# Nanobody against an XRE-family HTH regulator: edits at the interface

The target was a transcriptional regulator with an XRE-family helix-turn-helix domain, from Pseudomonadota; the sequence used may be one domain of it. The binder was a nanobody (VHH).

Target sequence: MILTLQDHLTELGERIRARRVALNLTQQAASIKAGVAYRTWRRMEGEGRASIDDLVRAAIALRCDDGIEALFPAMVARCMDDLLAQQRLAARTSRKPQRASGSRSRKPT

Starting nanobody: QVQLVESGGGLVRTGGSLRLSCAASGSIASIVFAKWYRQAPGLQREWIATIYSSGSAEYASSVEGRFTGSRENEETVYLYLNNLEPEDTAVYYCEVRIRGSTENYWGQGTQVTVSS

The predicted pose of the binder on its target:
Amino acid sequence: MILTLQDHLTELGERIRARRVALNLTQQAASIKAGVAYRTWRRMEGEGRASIDDLVRAAIALRCDDGIEALFPAMVARCMDDLLAQQRLAARTSRKPQRASGSRSRKPT
Amino acid sequence: QVQLVESGGGLVRTGGSLRLSCAASGSIASIVFAKWYRQAPGLQREWIATIYSSGSAEYASSVEGRFTGSRENEETVYLYLNNLEPEDTAVYYCEVRIRGSTENYWGQGTQVTVSS
Repeated sequence: MILTLQDHLTELGERIRARRVALNLTQQAASIKAGVAYRTWRRMEGEGRASIDDLVRAAIALRCDDGIEALFPAMVARCMDDLLAQQRLAARTSRKPQRASGSRSRKPT
Repeated sequence: QVQLVESGGGLVRTGGSLRLSCAASGSIASIVFAKWYRQAPGLQREWIATIYSSGSAEYASSVEGRFTGSRENEETVYLYLNNLEPEDTAVYYCEVRIRGSTENYWGQGTQVTVSS
């Protein structure tokens, strides 16, 4: 399923609310703990709209800030896969001739 | 317009099982997340489960281990009710967020009755 921006934001807000409820906090108590205005906390849960600062404050207050590190993980494994793919492409490129005419249809069957 | 159809309720004996279904219909109707609630007569509506877009789910402590939420596809979610007890008797509702929508949609509810 491909989600829109608004879909992602509203699902994020639902996850914030679920974590708060699991910690047995009211919205007001959570907002105080996070140092976020109460109306901003409510909007965060309902619409998923917040500054990055306020979102991080919420994550810390709800003990979810380790999840922020996972959001943009290091690309070490992807770099290795990309390197191997580039090595295969480079080997195949040395065998490709440059042609003036390249129009040739290929039928599947 | 999006229409929600809840089904799968009924009468079952203690220890029995049911599968509730919540299906969205309409022009391109895809469920982003779904929430299940129940309401017994004279009581407040109780949240019981949320099924996220990934298929992961969260449950209220009162049903954890007995109820399982899952996605059939982008248009349908299930709630499996296992090891039912008379205290589970309620009208069960789904609330869904449809992709691209700014509002949530509610079903009309399906009755679950658990007899001893």

Numbering runs sequentially along each chain, so the nanobody numbers are not those of a standard antibody scheme.

## The site

The nanobody sat on the start of the target: the loop M1 to T4, then helical residues from D7 to A22. This surface is mixed. D7, E11 and E14 are acidic, R15, R17 and R19 are basic, and L3, A18, V21 and A22 are nonpolar.

In the starting design, CDR1 placed V32 against L3 and D7, F33 against T10, E11 and E14, and K35 in a salt bridge with E14. In CDR2, Y52 lay on E11 and R15, and S53 hydrogen-bonded to E11. In CDR3, R99 reached M1 and the backbone of I2.

Everything below, contacts and outcomes alike, comes from computer-predicted structures judged at the interface, not from measurements. Each design was compared with the best one so far, the reference.

## Y52F

Y52, in CDR2, rested on the target's E11 and R15. The edit removed only the ring's hydroxyl. The effect of Y52F on binding was predicted to be favorable, and the design became the reference. F52 kept both contacts and added E14. Elsewhere, V32 reached E11, W47 reached V21, and E58 formed a salt bridge with R19. A likely reason is that the less polar ring packed better against the helix.

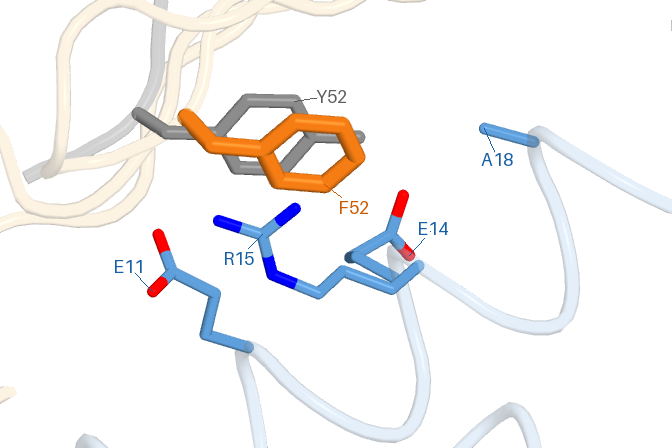
Close-up of Y52F, with the old side chain in gray, the new one in orange and the target's E11, E14, R15 and A18 in blue. Only one of the repeated predictions is pictured each time, with dashes for its possible hydrogen bonds; the text goes by what most predictions agree on, which may be fewer bonds.

## S53P

S53, next along CDR2, hydrogen-bonded to E11 through both its backbone and its side chain. Following S53P, the binder was expected to hold the target less tightly, so the reference stayed. The position of P53 was not predicted with confidence. Proline has no hydroxyl and stiffens the backbone, which probably cost some of the bonding to E11.

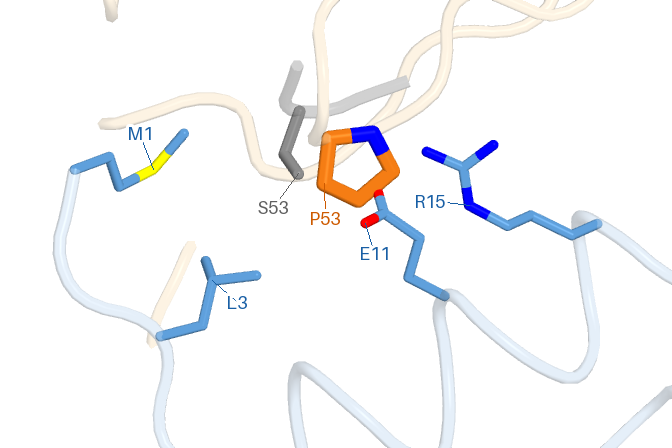
Close-up of S53P, the variant laid onto the earlier design's pose, with the target's M1, L3, E11 and R15.

## S53Y

The same serine, with the same two kinds of hydrogen bond to E11, was changed to a large aromatic residue. For S53Y against the target, the prediction was essentially no effect, and the reference was kept. Y53 held the backbone hydrogen bond to E11 but lost the side-chain one, while its ring settled on M1 and L3. The new packing may have paid for the lost bond.

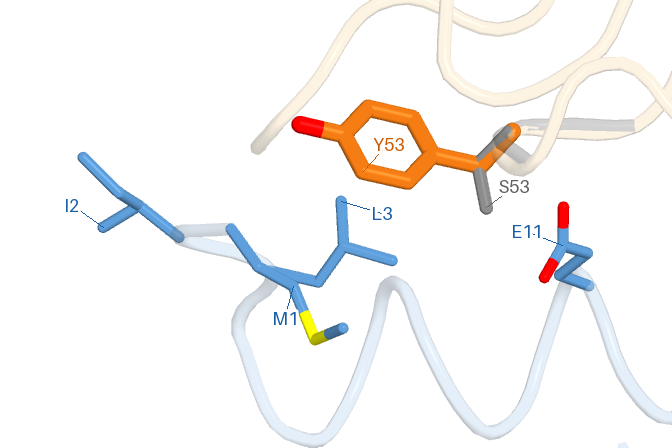
Close-up of S53Y, the old binder laid onto the new pose, with the target's M1, I2, L3 and E11.

## F52L

F52 now lay across E11, E14 and R15. Leucine is also nonpolar, but smaller and not aromatic. Grafting F52L onto the reference was predicted to loosen its grip on the target by a wide margin, and the edit was dropped. L52 had no reliably predicted placement. The loss of the broad aromatic ring is the likely cause.

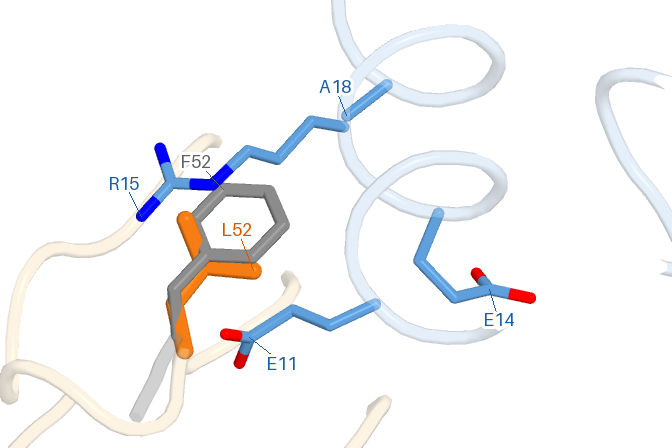
Close-up of F52L, with the target's E11, E14, R15 and A18.

## E58I with Y59M

Both residues are at the far end of CDR2. E58 packed against A18 and formed a salt bridge with R19; Y59 only grazed A22. The combined effect of E58I and Y59M on binding was predicted to be strongly favorable, and the pair was carried forward. I58 gave up the salt bridge but lay on A18 and R19. M59 still made only marginal contact with A22, and S61 gained a hydrogen bond to N24. Nonpolar isoleucine probably suits the alanine surface, though the two edits were never tested apart.

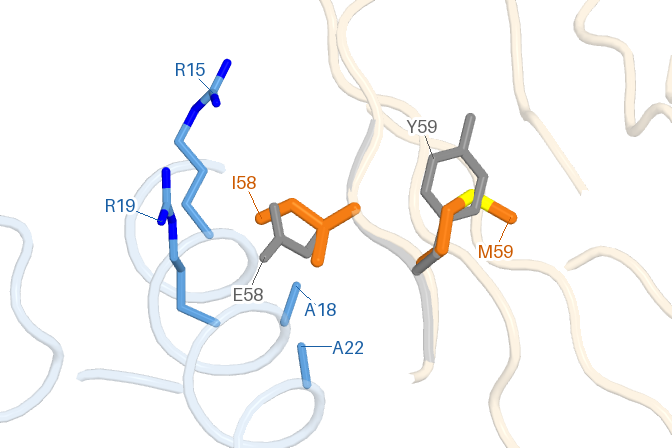
Close-up of E58I and Y59M, with the target's R15, A18, R19 and A22.

## F52L with R97G

This design returned to F52, still on E11, E14 and R15, and also cut R97 in CDR3, which was at the edge of T10, down to glycine. Following F52L and R97G, the binder was expected to bind far less tightly than the reference, which stayed in place. Neither new residue was placed with confidence. Losing the ring at 52 fits the earlier F52L result; what R97G added cannot be told from this pair.

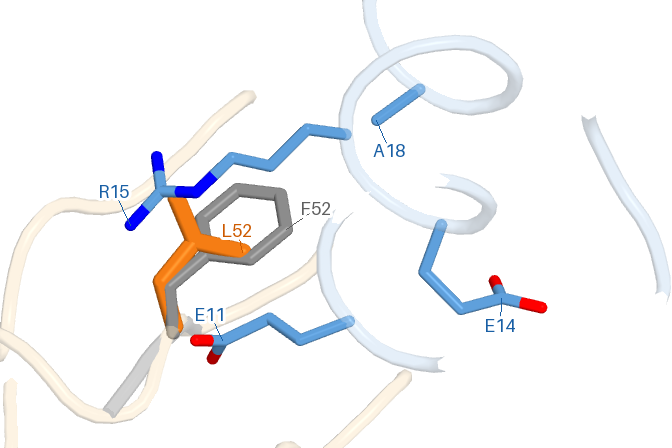
Close-up of F52L from the design that also carried R97G, laid onto the earlier design's pose, with the target's E11, E14, R15 and A18.

## S53V

S53 still made its backbone and side-chain hydrogen bonds to E11. Valine is similar in size to serine but nonpolar. S53V was predicted to be markedly unfavorable against the target, and the reference was unchanged. No dependable position emerged for V53. Valine cannot replace the hydroxyl's hydrogen bond, and it lacks the large ring that Y53 laid on M1 and L3.

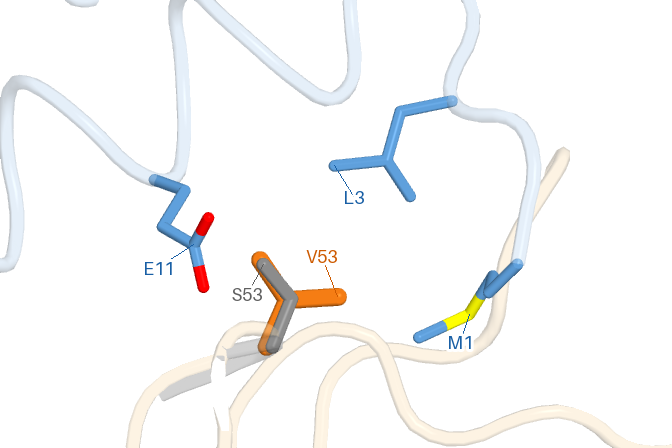
Close-up of S53V, the variant laid onto the earlier design's pose, with the target's M1, L3 and E11.

## F52L alone, beside I58 and M59

Here F52L was made by itself on the reference carrying I58 and M59. F52 covered E11, E14 and R15 as before. Grafting F52L onto this reference was predicted to weaken its hold severely, and F52 was retained. L52 stayed on E11 and R15 but lost E14. W47 also came off A18, I58 came off R19, and S61 lost its bond to N24. The smaller side chain probably left this part of the helix less well covered.

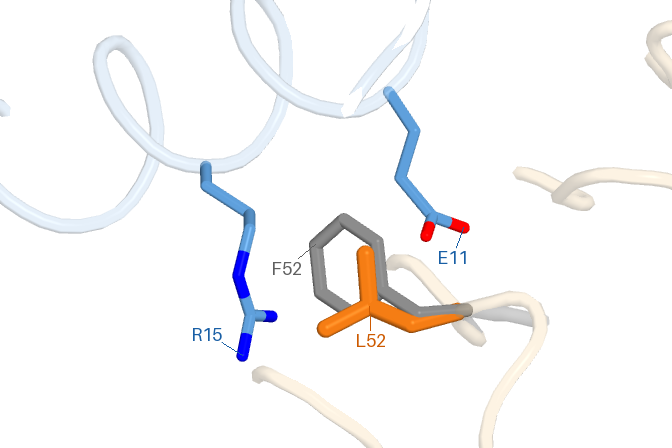
Close-up of F52L, the old binder laid onto the new pose, with the target's E11 and R15.

## F52R with I58A

F52 packed on E11, E14 and R15, and I58 on A18 and R19. One edit brought in a positive charge, the other trimmed a side chain. Together, F52R and I58A were predicted to be heavily detrimental to binding, and neither was kept. Neither new side chain had a confident placement. The pair removed an aromatic ring and much of a nonpolar contact, either of which could matter; their shares are unknown.

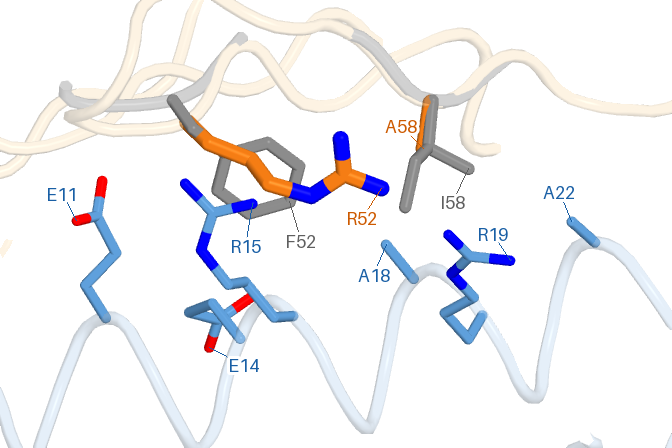
Close-up of F52R and I58A, the variant laid onto the earlier design's pose, with the target's E11, E14, R15, A18, R19 and A22.

## F52Y

This edit put the original hydroxyl back on the ring that lay on E11, E14 and R15. Following F52Y, the binder was expected to bind much less tightly, and F52 stayed in the reference. Y52 kept E11 and R15 but not E14. V32 lost L3 and E11, and F33 lost E11, while S53 gained L3, R97 gained T10 and R99 gained D7. The added polarity probably suits this spot poorly, though that alone hardly explains so large a drop.

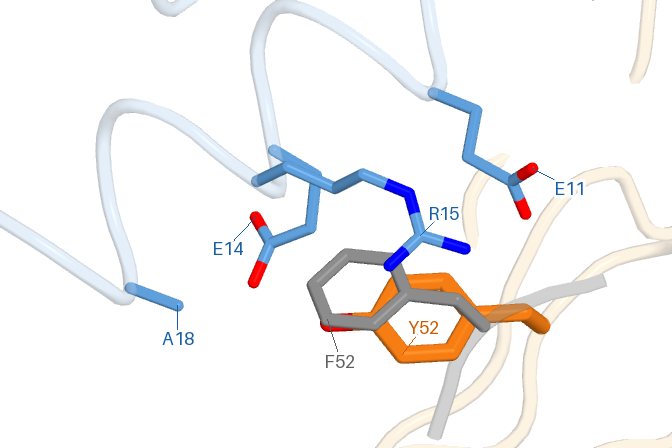
Close-up of F52Y, with the target's E11, E14, R15 and A18.

## S56W

S56, in CDR2, came only marginally near R15. Tryptophan is far larger. S56W against the target was predicted to be strongly unfavorable, and it was not adopted. W56 made no more of R15 than serine had. R97 gained T10, but W47 lost A18, I58 lost R19 and S61 lost N24. The bulk may have disturbed neighboring contacts without earning one of its own.

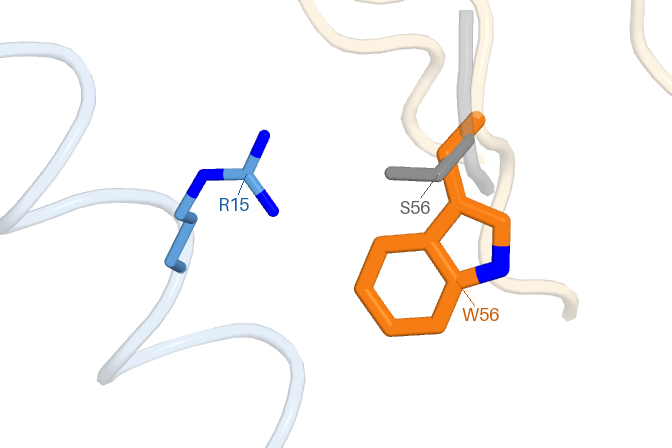
Close-up of S56W, with the target's R15.

## I31W

I31, in CDR1, sat at the fringe of the interface near M1. Grafting I31W onto the reference was predicted to loosen its grip greatly, and the reference stood. W31 was just as peripheral to M1, and the framework residue E74 lost a side-chain hydrogen bond to the backbone of M1. That single loss does not fully explain the size of the effect.

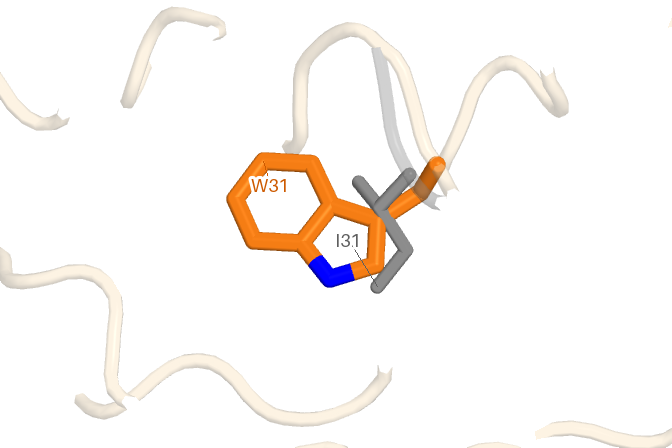
Close-up of I31W, where no target residue is close enough to be drawn.

## S54E

S54, in CDR2, hydrogen-bonded to R15. Glutamate brought a negative charge to the same place. The effect of S54E on binding was predicted to be about neutral, and S54 remained in the reference. E54 formed a salt bridge with R15 but also lay near E11, which carries the same charge. The attraction and the repulsion may roughly have cancelled.

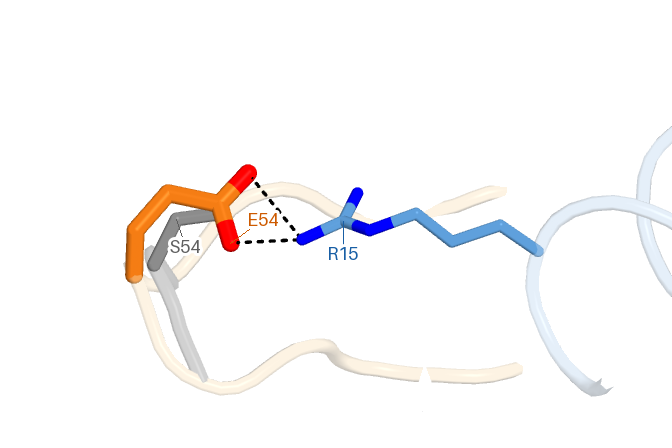
Close-up of S54E, with the target's R15.

## F33P with K35M

Both residues are in CDR1. F33 lay against T10, E11 and E14; K35 packed on E14 and formed a salt bridge with it, despite the like charge of R17 nearby. Following F33P and K35M, the binder was expected to bind far less tightly, and both original residues were kept. Neither replacement was confidently placed. The pair removed an aromatic ring and a charge that matched E14, and the design cannot say which loss mattered more.

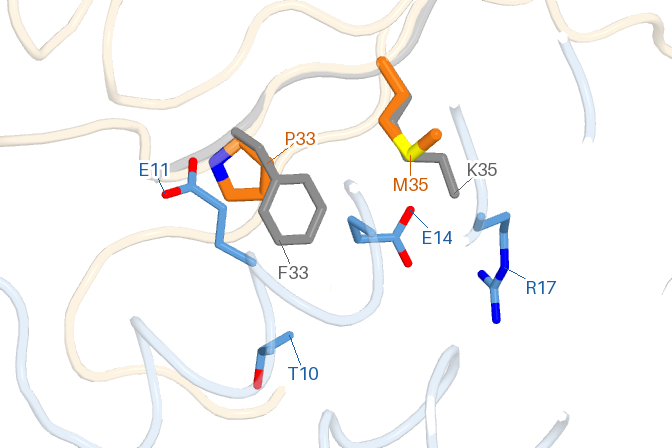
Close-up of K35M and F33P, the variant laid onto the earlier design's pose, with the target's T10, E11, E14 and R17.

## R99F

R99, in CDR3, packed on M1, and its side chain hydrogen-bonded to the backbone of I2. Phenylalanine offered a ring but no charge. R99F was predicted to be unfavorable against the target, and R99 was kept. F99 spread over M1, L3, T4 and D7, yet V32 lost D7 and E11, and G100 lost its backbone hydrogen bond to D7. The extra packing probably did not make up for the lost polar contacts.

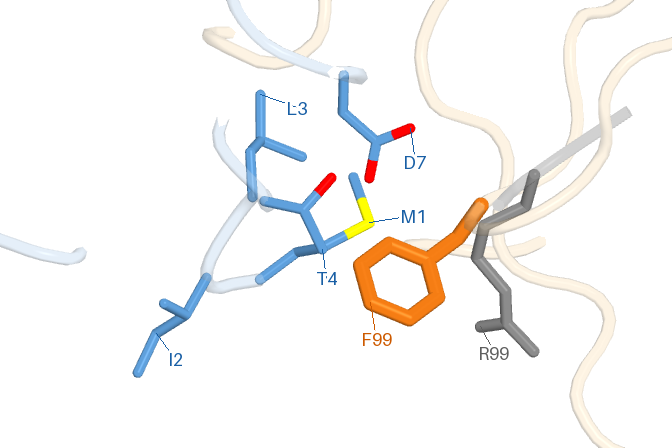
Close-up of R99F, with the target's M1, I2, L3, T4 and D7.

## V32L

V32, in CDR1, touched L3, D7 and E11. Leucine is slightly longer and equally nonpolar. Grafting V32L onto the reference was predicted to improve its grip on the target, and the design became the new reference. L32 kept those contacts and added T10. S53 gained L3, R97 gained T10 and R99 gained D7, while F33 lost T10 and E11 and S61 lost N24. The longer side chain probably filled the space by the helix better.

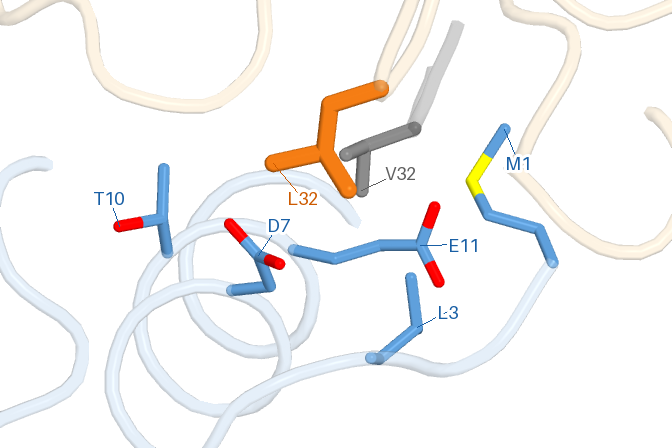
Close-up of V32L, with the target's M1, L3, D7, T10 and E11.

## The final design

The V32L design was the best overall. It carried Y52F, E58I, Y59M and V32L, and was predicted to bind far more tightly than the starting nanobody.

Final nanobody: QVQLVESGGGLVRTGGSLRLSCAASGSIASILFAKWYRQAPGLQREWIATIFSSGSAIMASSVEGRFTGSRENEETVYLYLNNLEPEDTAVYYCEVRIRGSTENYWGQGTQVTVSS

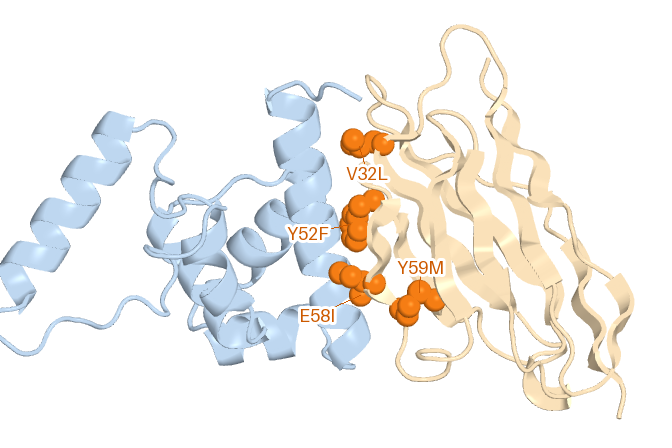
The whole final complex, with the target in pale blue, the binder in pale orange and the side chains that differ from the start as orange spheres.

## What this target wants from a binder

The predictions favor a flat aromatic, nonpolar residue at position 52, over E11, E14 and R15. Phenylalanine did better than tyrosine in both directions of the swap, and leucine lost whenever it was tried. Arginine also fared badly, but only alongside I58A.

Position 53 should keep its hydrogen bonding to E11. Serine does this, and tyrosine was an even trade; valine and proline are best avoided. At 54, serine and glutamate were equivalent partners for R15.

At 32, the predictions favor leucine over valine, against L3, D7, T10 and E11. At 58, isoleucine over A18 and R19 looks promising, with the caution that it arrived together with Y59M. F33 and K35 are worth keeping as a pair facing E14, since their separate roles were not resolved. At 99, arginine suits the acidic D7 and the backbone of I2 better than phenylalanine does.

Tryptophan at the fringe, at 31 or 56, is best avoided: it was predicted to cost a great deal and gained no real contact of its own.